Side-chain swaps in a minibinder against UreF

The surface this binder covers on urease accessory protein UreF, from Cereibacter sphaeroides, has two parts. One is a helix running out into a loop, where acidic side chains give way to alanines, leucines, a proline and accessible backbone. The other is a helical stretch near the C-terminus, with leucine and methionine set among arginines.

Target sequence: MSAALLSLVQWLSPAFPTGAFAYSHGLEWAISEGEVRDAASARRWIADVLAFGAGRTDAILLAHALRGHDPEALADLARALAPSAERLRETEEQGAAFAATVAALTGRDLPPRPLPVALGQAAAPLGLPVAEVLALMLHAFAANLVSAAVRFVPLGQTEGQAALAALHPLIEEIAAESAEAPLDAIGSAALRGDLAAMRHETQEVRIFKT

The binder is a 63-residue minibinder with two helices.

Starting sequence: SELERRLAEVDERSEYWRERFAAVNRFWKSGGQSEEVLEELERLRRLIQDAIAEKYELIRALR

A model of the two together, with the target as the first chain:
């Protein structure tokens, strides 16, 4: 196990001061409206956010930032992609806290940027495979949402861990796909051929409503 | 400024189209599954994408 991998695991941990645990990406609202009411509906909702929402969006941005693509342009794209002022504030605040903490730990100059871009800038020198960084980021993303579901639905702790474990194959699949995706793939069309994804309940639209 | 006004306007349009998209998608899921509904979803998705692209350019211009 490399020191690079340990650094990434530390940066993605719930203890790292990003405020990530405070942001539910609309899950609390989905719970209050009865859309998410048990482990199965929570897992489906989280899967949709990962596959068709903020999870996939952040993974693609992270992949490009890891490759050293223009971080200012990527940050502006992340800002343009935010569906509301609240979501923009959240990703900016998380990214600023992340960058400040990593800067303090490493002595590096890391400007505040939306979280997926800040993470990619910080992690690029680690030299880790892009798909592995994405999978770990998506896992941390999903784990945070599962933790919120455990608290607010509520779910049992083992029940929450079972839901998170059930998401592992999807996380690996999204990471592999996103690692090579162009930036314009973030807004893929909902075509007839994509209707299978829509049959699993409101992928992009439910995320936009929150 | 003029650019800030345009940014606020594109945000309003984007939010409007996203809410429309959500409504049409709920209709699809309730059984309104037709080619016309798919075409409307694609139209709304493209309008949202165009708004994102415009917002990106405005953000860059304000820097």
């Amino acid at each position: 196990m490399s020191a690079a991998l340990l650094s990434l695991v530390q940066w993605l941990s719930p203890a790292f001061p990003t405020g990530a645990f405070a942001y539910s990406h609309g899950l609390e609202w989905a719970i209050s409206e009865g859309e998410v009411r048990d482990a199965a509906s929570a897992r489906r909702w989280i899967a949709d956010v990962l596959a068709f929402g903020a999870g996939r969006t952040d993974a693609i941005l992270l992949a490009h930032a890891l490759r050293g693509h223009d971080p200012e342009a990527l940050a502006d794209l992340a800002r343009a992609l935010a569906p509301s002022a609240e979501r923009l504030r959240e990703t900016e605040e998380q990214g600023a806290a992340f960058a400040a903490t990593v800067a303090a730990l490493t002595g590096r100059d890391l400007p505040p940027r939306p979280l997926p871009v800040a993470l990619g800038q910080a992690a690029a020198p680690l030299g880790l495979p892009v798909a592995e960084v994405l999978a770990l980021m998506l896992h941390a993303f999903a784990a945070n949402l599962v933790s919120a579901a455990v608290r607010f639905v509520p779910l049992g702790q083992t029940e929450g861990q079972a839901a998170l474990a059930a998401l592992h194959p999807l996380i690996e699949e999204i990471a592999a796909e996103s690692a090579e995706a162009p930036l314009d793939a973030i807004g893929s069309a909902a075509l007839r051929g994509d209707l299978a994804a829509m049959r699993h309940e409101t992928q992009e639209v439910r995320i936009f409503k929150t | 400024s003029e650019l800030e006004r345009r940014l606020a306007e594109v945000d309003e349009r984007s939010e409007y189209w996203r809410e429309r998209f959500a409504a049409v998608n709920r209709f699809w899921k309730s059984g309104g599954q037709s080619e016309e509904v798919l075409e409307e979803l694609e139209r709304l998705r493209r309008l949202i994408q165009d708004a994102i692209a415009e917002k990106y350019e405005l953000i860059r211009a304000l820097r």

At the start, the binder's second helix lays Ile52, Lys55, Tyr56, Ile59 and Arg60 along the target helix from Asp76 to Leu81, and binder Arg63 forms salt bridges with target Glu72 and Asp76. From the binder's first helix, Arg18 reaches target Pro83 and Lys29 meets target Glu201, while binder Asn25, Trp28 and Leu41 gather around target Met198.

All structures here are computed, and every effect on binding is judged from those models rather than measured. Each candidate is made from the best design so far, the incumbent, and compared with it. Swaps always refer to binder residues.

1. With Asn25→Val/Tyr56→Trp in place, the binder is predicted to bind about as well as before. Val25, on the first helix, keeps the contact with target Met198 and adds Val205. Trp56, on the second, covers target Asp76 and Leu77 as the tyrosine does and extends to Ala80. The extra nonpolar contact brings no evident benefit, and the starting design remains the incumbent.

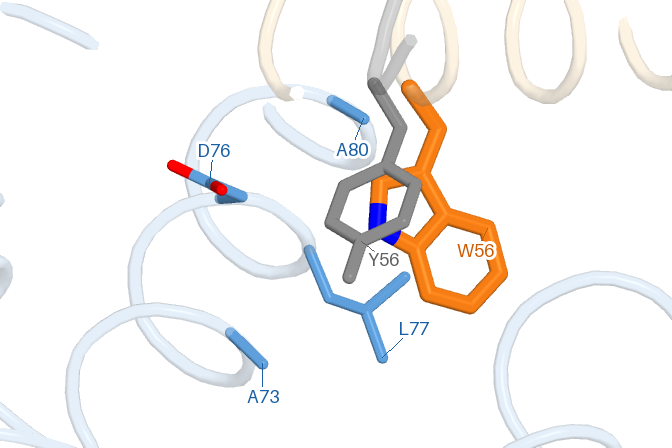
Tyr56→Trp, with the old side chain in gray, the new one in orange, and target Ala73, Asp76, Leu77 and Ala80 in blue. In every panel, a dashed line is a polar contact in that particular model; only those that persist from model to model count as bonds in the text.

2. The Arg18→Asn variant's predicted engagement with the target intensifies greatly. Asparagine gives up the arginine's hydrogen bond to the backbone of target Pro83 but still rests against that residue. Elsewhere, binder Glu15 settles against target Ser84, binder Glu35 pairs with target Arg199, and binder Lys55 gains a hydrogen bond to the backbone of target Ala80. A compact polar residue here may let both helices seat better. This candidate becomes the incumbent.

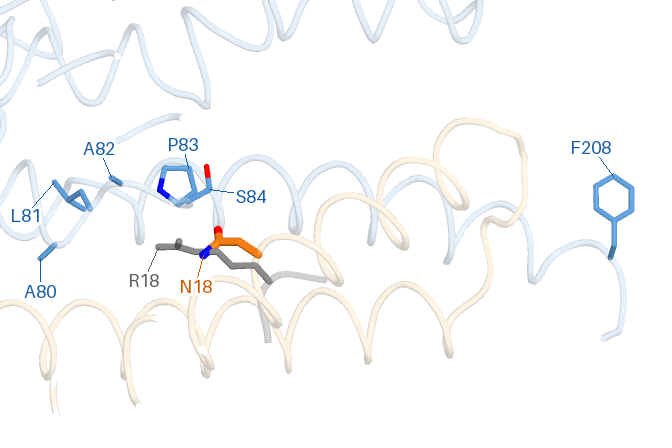
Arg18→Asn beside target Ala80 through Ser84 and Phe208.

3. The thing to know about Asn18→Val is that it sharply weakens the modelled interaction. Where asparagine sits against target Pro83, the valine variant has no reliable docked position, so its contacts cannot be read. Valine is similar in size but nonpolar and branched next to the backbone, which suggests that compactness alone is insufficient. Asn18 stays.

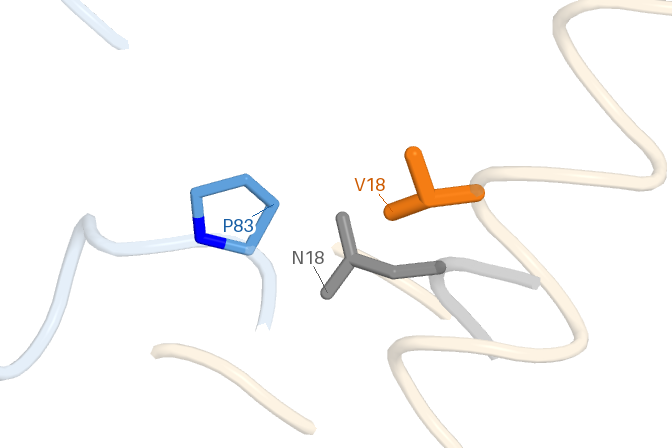
Asn18→Val next to target Pro83.

4. What Lys55→His produces is much weaker predicted binding. From the second helix, the lysine lies across target Ala80 and donates hydrogen bonds to the backbone of Ala80 and Ala82; with histidine, the binder cannot be placed with confidence. Carbonyls exposed at the end of a helix are good partners for an ammonium group, and a shorter, mostly neutral ring probably cannot serve them. Lys55 is kept.

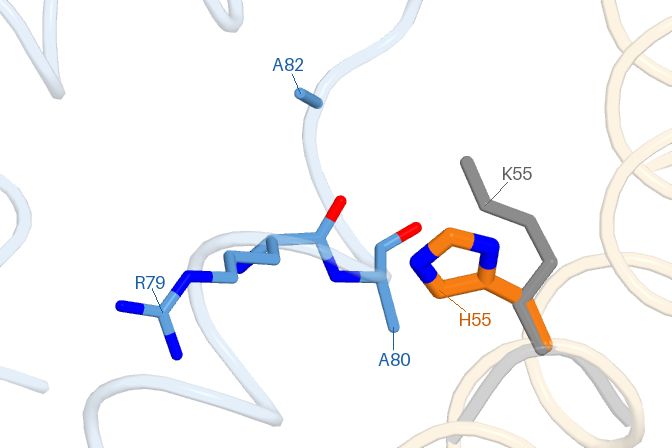
Lys55→His, laid onto the incumbent's pose, with target Arg79, Ala80 and Ala82.

5. Here is the call for Glu15→Asn: computed binding is down. The glutamate, on the first helix, leans on target Ser84 and hydrogen-bonds to the backbone of Ala85, whereas asparagine only grazes target Pro83 and Ser84. The shorter, neutral side chain seems to lack the reach to hold this loop, and the incumbent stands.

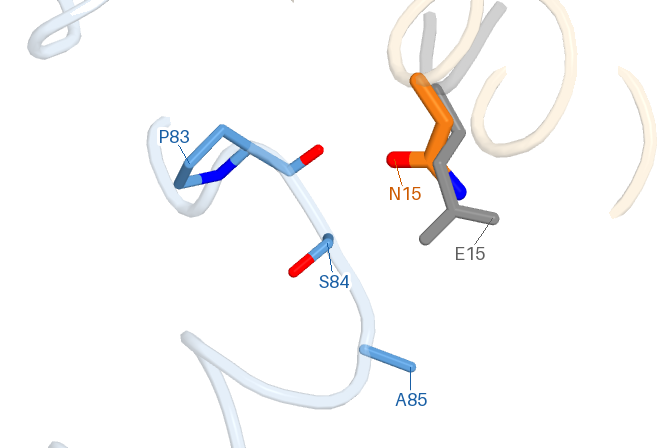
Glu15→Asn near target Pro83, Ser84 and Ala85.

6. For Asn18→Gln, the predicted outcome is a large loss of affinity. Glutamine keeps the contact with target Pro83 and adds a hydrogen bond to its backbone, much as arginine did. Across the interface, though, binder Leu38 leaves target Met198 and binder Glu42 loses its salt bridge to target Arg199. Accommodating the longer amide may disturb the seating of the second helix, outweighing the local bond. Asn18 is retained.

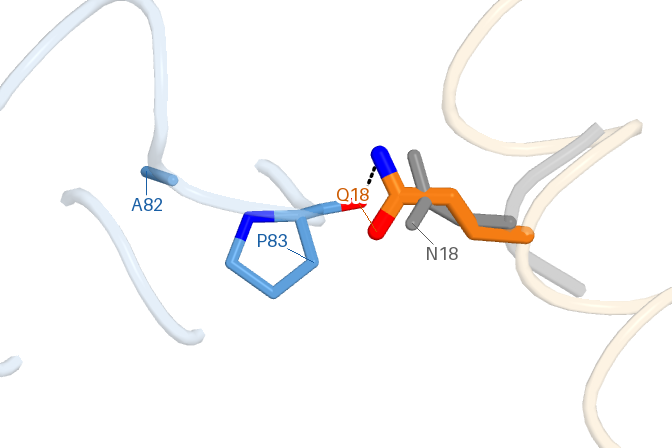
Asn18→Gln with target Ala82 and Pro83.

7. With Trp28→Ala/Lys55→Gln in place, the binder is expected to bind far less well. One swap removes the first-helix indole that covers target Met198, and the other removes the charged group that bonds to the backbone of target Ala80 and Ala82. No convincing complex emerges, and this candidate alone cannot apportion the loss. Neither swap is carried forward.

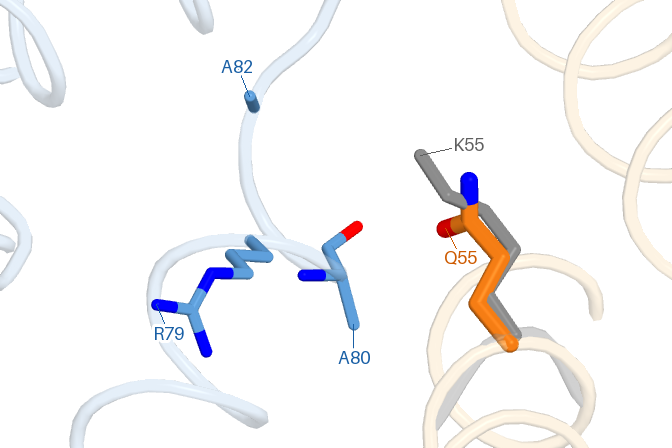
Lys55→Gln from the double swap, laid onto the incumbent's pose, with target Arg79, Ala80 and Ala82.

8. The Tyr56→Arg variant's modelled engagement fades badly. The tyrosine lies over target Asp76 and Leu77, while the arginine variant's placement is uncertain. Arginine could in principle pair with the aspartate, but this spot appears to prefer a broad ring that also covers the leucine. Tyr56 stays.

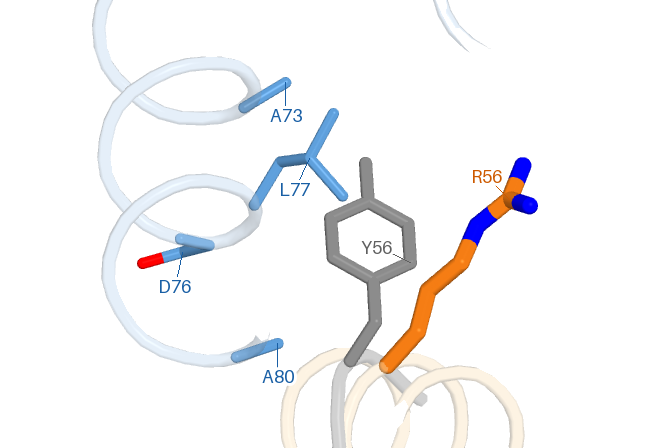
Tyr56→Arg, laid onto the incumbent's pose, with target Ala73, Asp76, Leu77 and Ala80.

9. The point about Asn18→Leu is that it greatly weakens the predicted interaction. Leucine roughly shares asparagine's branching but has no polar groups, and in place of the contact with target Pro83 there is no dependable arrangement to inspect. Taken with valine and glutamine, this suggests that the position needs both polarity and short reach. The incumbent is unchanged.

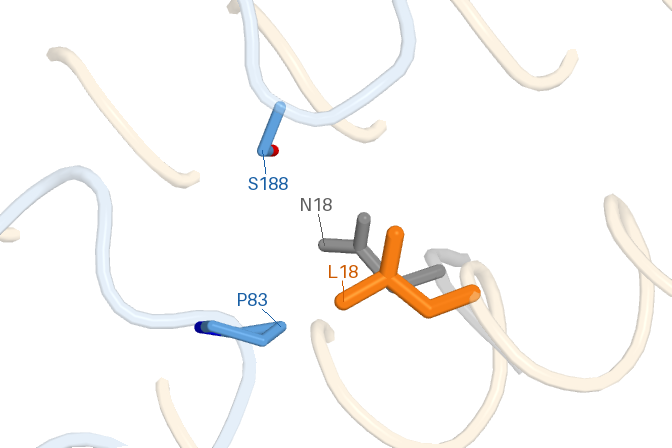
Asn18→Leu with target Pro83 and Ser188.

10. What Asn18→Gly/Tyr56→Phe produces is far weaker computed binding. Glycine loses the contact with target Pro83 and finds no lasting replacement, while phenylalanine still covers target Asp76 and Leu77. New contacts from binder Arg45 to target Arg192 and binder Ile48 to target Leu191 do not compensate. Glycine, which also tends to destabilize helices, is the likelier cause, but neither swap is tested alone. Both are dropped.

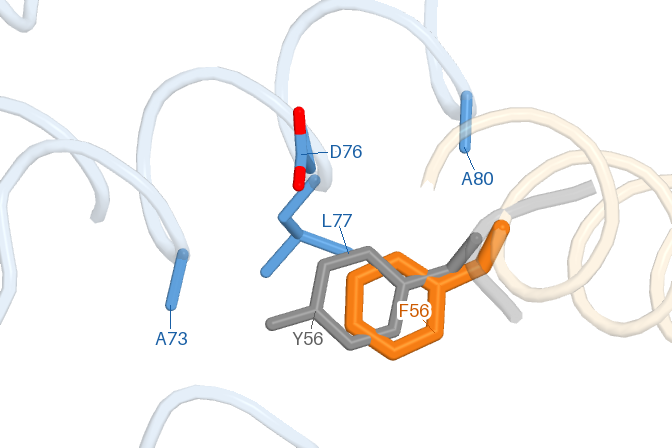
Tyr56→Phe among target Ala73, Asp76, Leu77 and Ala80.

11. The call for Lys55→Gln on its own is that predicted binding is far down. Without the lysine's bonds to the backbone of target Ala80 and Ala82, the binder again has no well-defined position. Glutamine can donate hydrogen bonds, so lysine's charge or length probably matters. This swap is enough to account for the loss in candidate 7, leaving the importance of binder Trp28 unresolved. Lys55 remains.

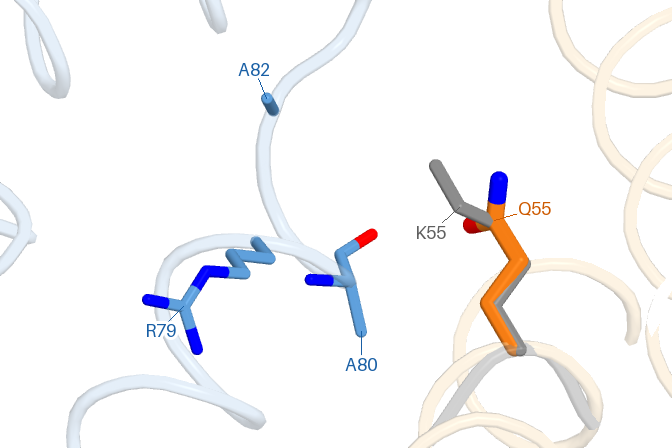
Lys55→Gln, laid onto the incumbent's pose, beside target Arg79, Ala80 and Ala82.

12. For Ile59→Tyr, the prediction is a gain of affinity. Near the end of the second helix, both side chains touch target Asp76, Arg79 and Ala80, so the contact partners alone do not explain it. The ring may cover them more fully, since tyrosine lies well against an arginine side chain. This candidate becomes the incumbent, carrying Asn18 and Tyr59.

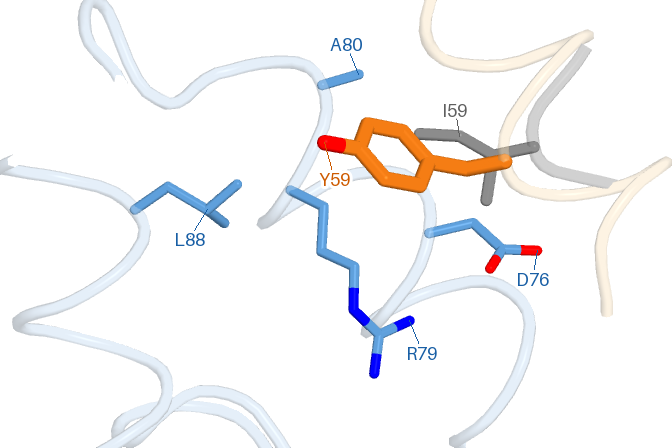
Ile59→Tyr with target Asp76, Arg79, Ala80 and Leu88.

13. With Arg60→Leu in place, the binder is predicted to bind much more weakly. The arginine, late in the second helix, rests against target Asp76; leucine hardly reaches it, and the binder shifts on the target. Although the modelled contact is not a salt bridge, a long positive side chain beside this acidic patch plausibly helps hold the helix in register. Arg60 is kept.

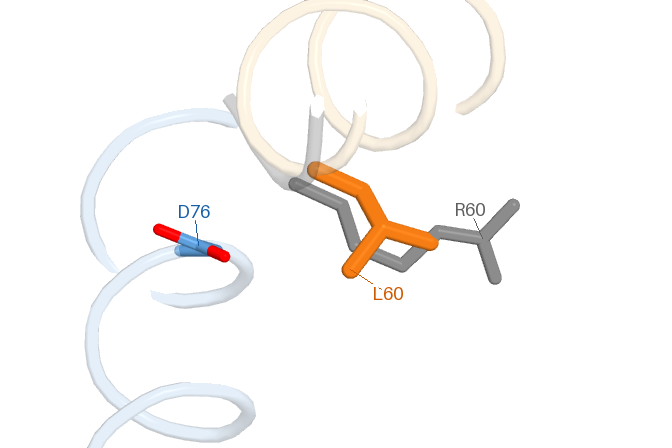
Arg60→Leu beside target Asp76.

14. The Asp11→Lys/Arg45→Asp variant's predicted engagement intensifies. On the second helix, Arg45 touches target Leu191, Arg192 and Leu195, bringing like charges close together. Aspartate removes that repulsion, stays against Leu195 and hydrogen-bonds to target Ser188. On the first helix, Asp11 has no consistent partner and Lys11 only brushes target Leu88. Binder Leu41 also loses its contact with target Met198. Relief of the charge clash is an attractive explanation, but the swaps come together and neither can be credited alone. Both enter the new incumbent.

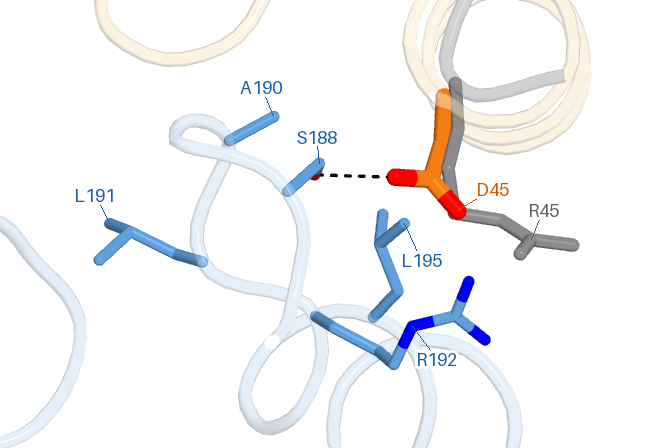
Arg45→Asp with target Ser188, Ala190, Leu191, Arg192 and Leu195.

15. The thing to know about Tyr56→Val/Tyr59→Ala is that it severely weakens the computed interaction. Between them, the tyrosines cover target Asp76, Leu77, Arg79 and Ala80, and with both cut back there is no trustworthy docking. The aromatic surface on this face of the second helix seems important, though each ring's share is unknown. Both tyrosines stay.

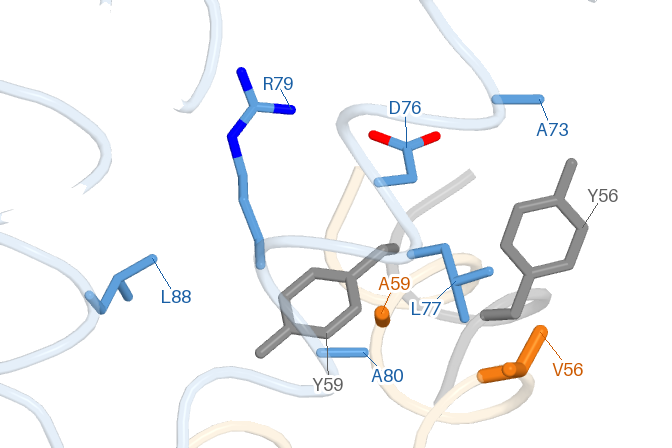
Tyr56→Val/Tyr59→Ala, laid onto the incumbent's pose, with target Ala73, Asp76, Leu77, Arg79, Ala80 and Leu88.

16. What Asp45→Ala produces is essentially unaltered predicted binding. Alanine gives up the hydrogen bond to target Ser188 and the contact with Leu195, touching target Leu191 instead. The aspartate's bond and negative charge therefore look dispensable. If position 45 contributes to the gain in candidate 14, it probably does so through the removal of arginine. The incumbent keeps Asp45.

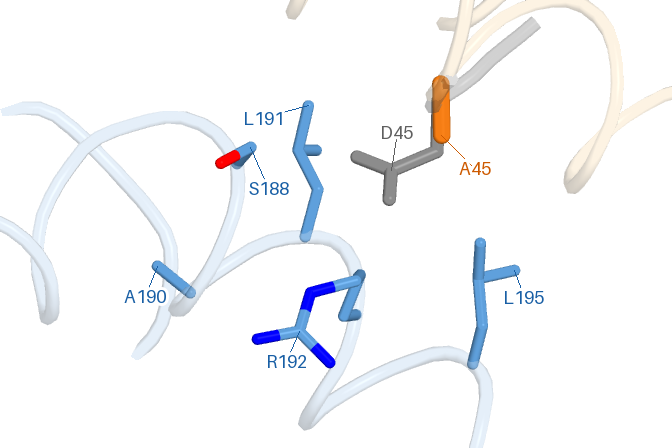
Asp45→Ala with target Ser188, Ala190, Leu191, Arg192 and Leu195.

The best design overall is candidate 14, which differs from the start by Asp11→Lys/Arg18→Asn/Arg45→Asp/Ile59→Tyr. Its interface is modelled with confidence, and it is predicted to bind far better than the starting design.

Final sequence: SELERRLAEVKERSEYWNERFAAVNRFWKSGGQSEEVLEELERLDRLIQDAIAEKYELYRALR

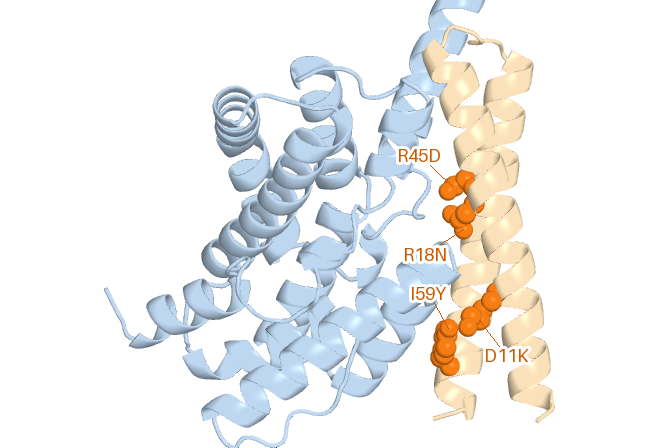
The whole final complex, with the target in pale blue, the binder in pale orange, and the side chains that differ from the start as orange spheres.

The predictions favor a binder whose second helix closely follows the target from Asp76 to Ala82. That means lysine at binder position 55 for the backbone of target Ala80 and Ala82, aromatic rings at binder 56 and 59, and arginine at binder 60 beside target Asp76. Tyrosine serves at both aromatic positions, and tryptophan appears tolerated at 56, at least alongside binder Val25. Against target Pro83 to Ala85, they favor the reach of binder Glu15 and the short amide of binder Asn18.

On the other patch, the final model has binder Trp28 and Leu38 against target Met198, binder Leu41 against target Leu195, and binder Glu35 and Glu42 paired with target Arg199, though no single swap tests these. Binder position 45 does about equally well with aspartate or alanine, and a positive charge there, next to target Arg192, is probably best left out. The predictions also argue against longer or nonpolar side chains at binder 18, asparagine at 15, histidine or glutamine at 55, arginine at 56, leucine at 60, and trimming both tyrosines together.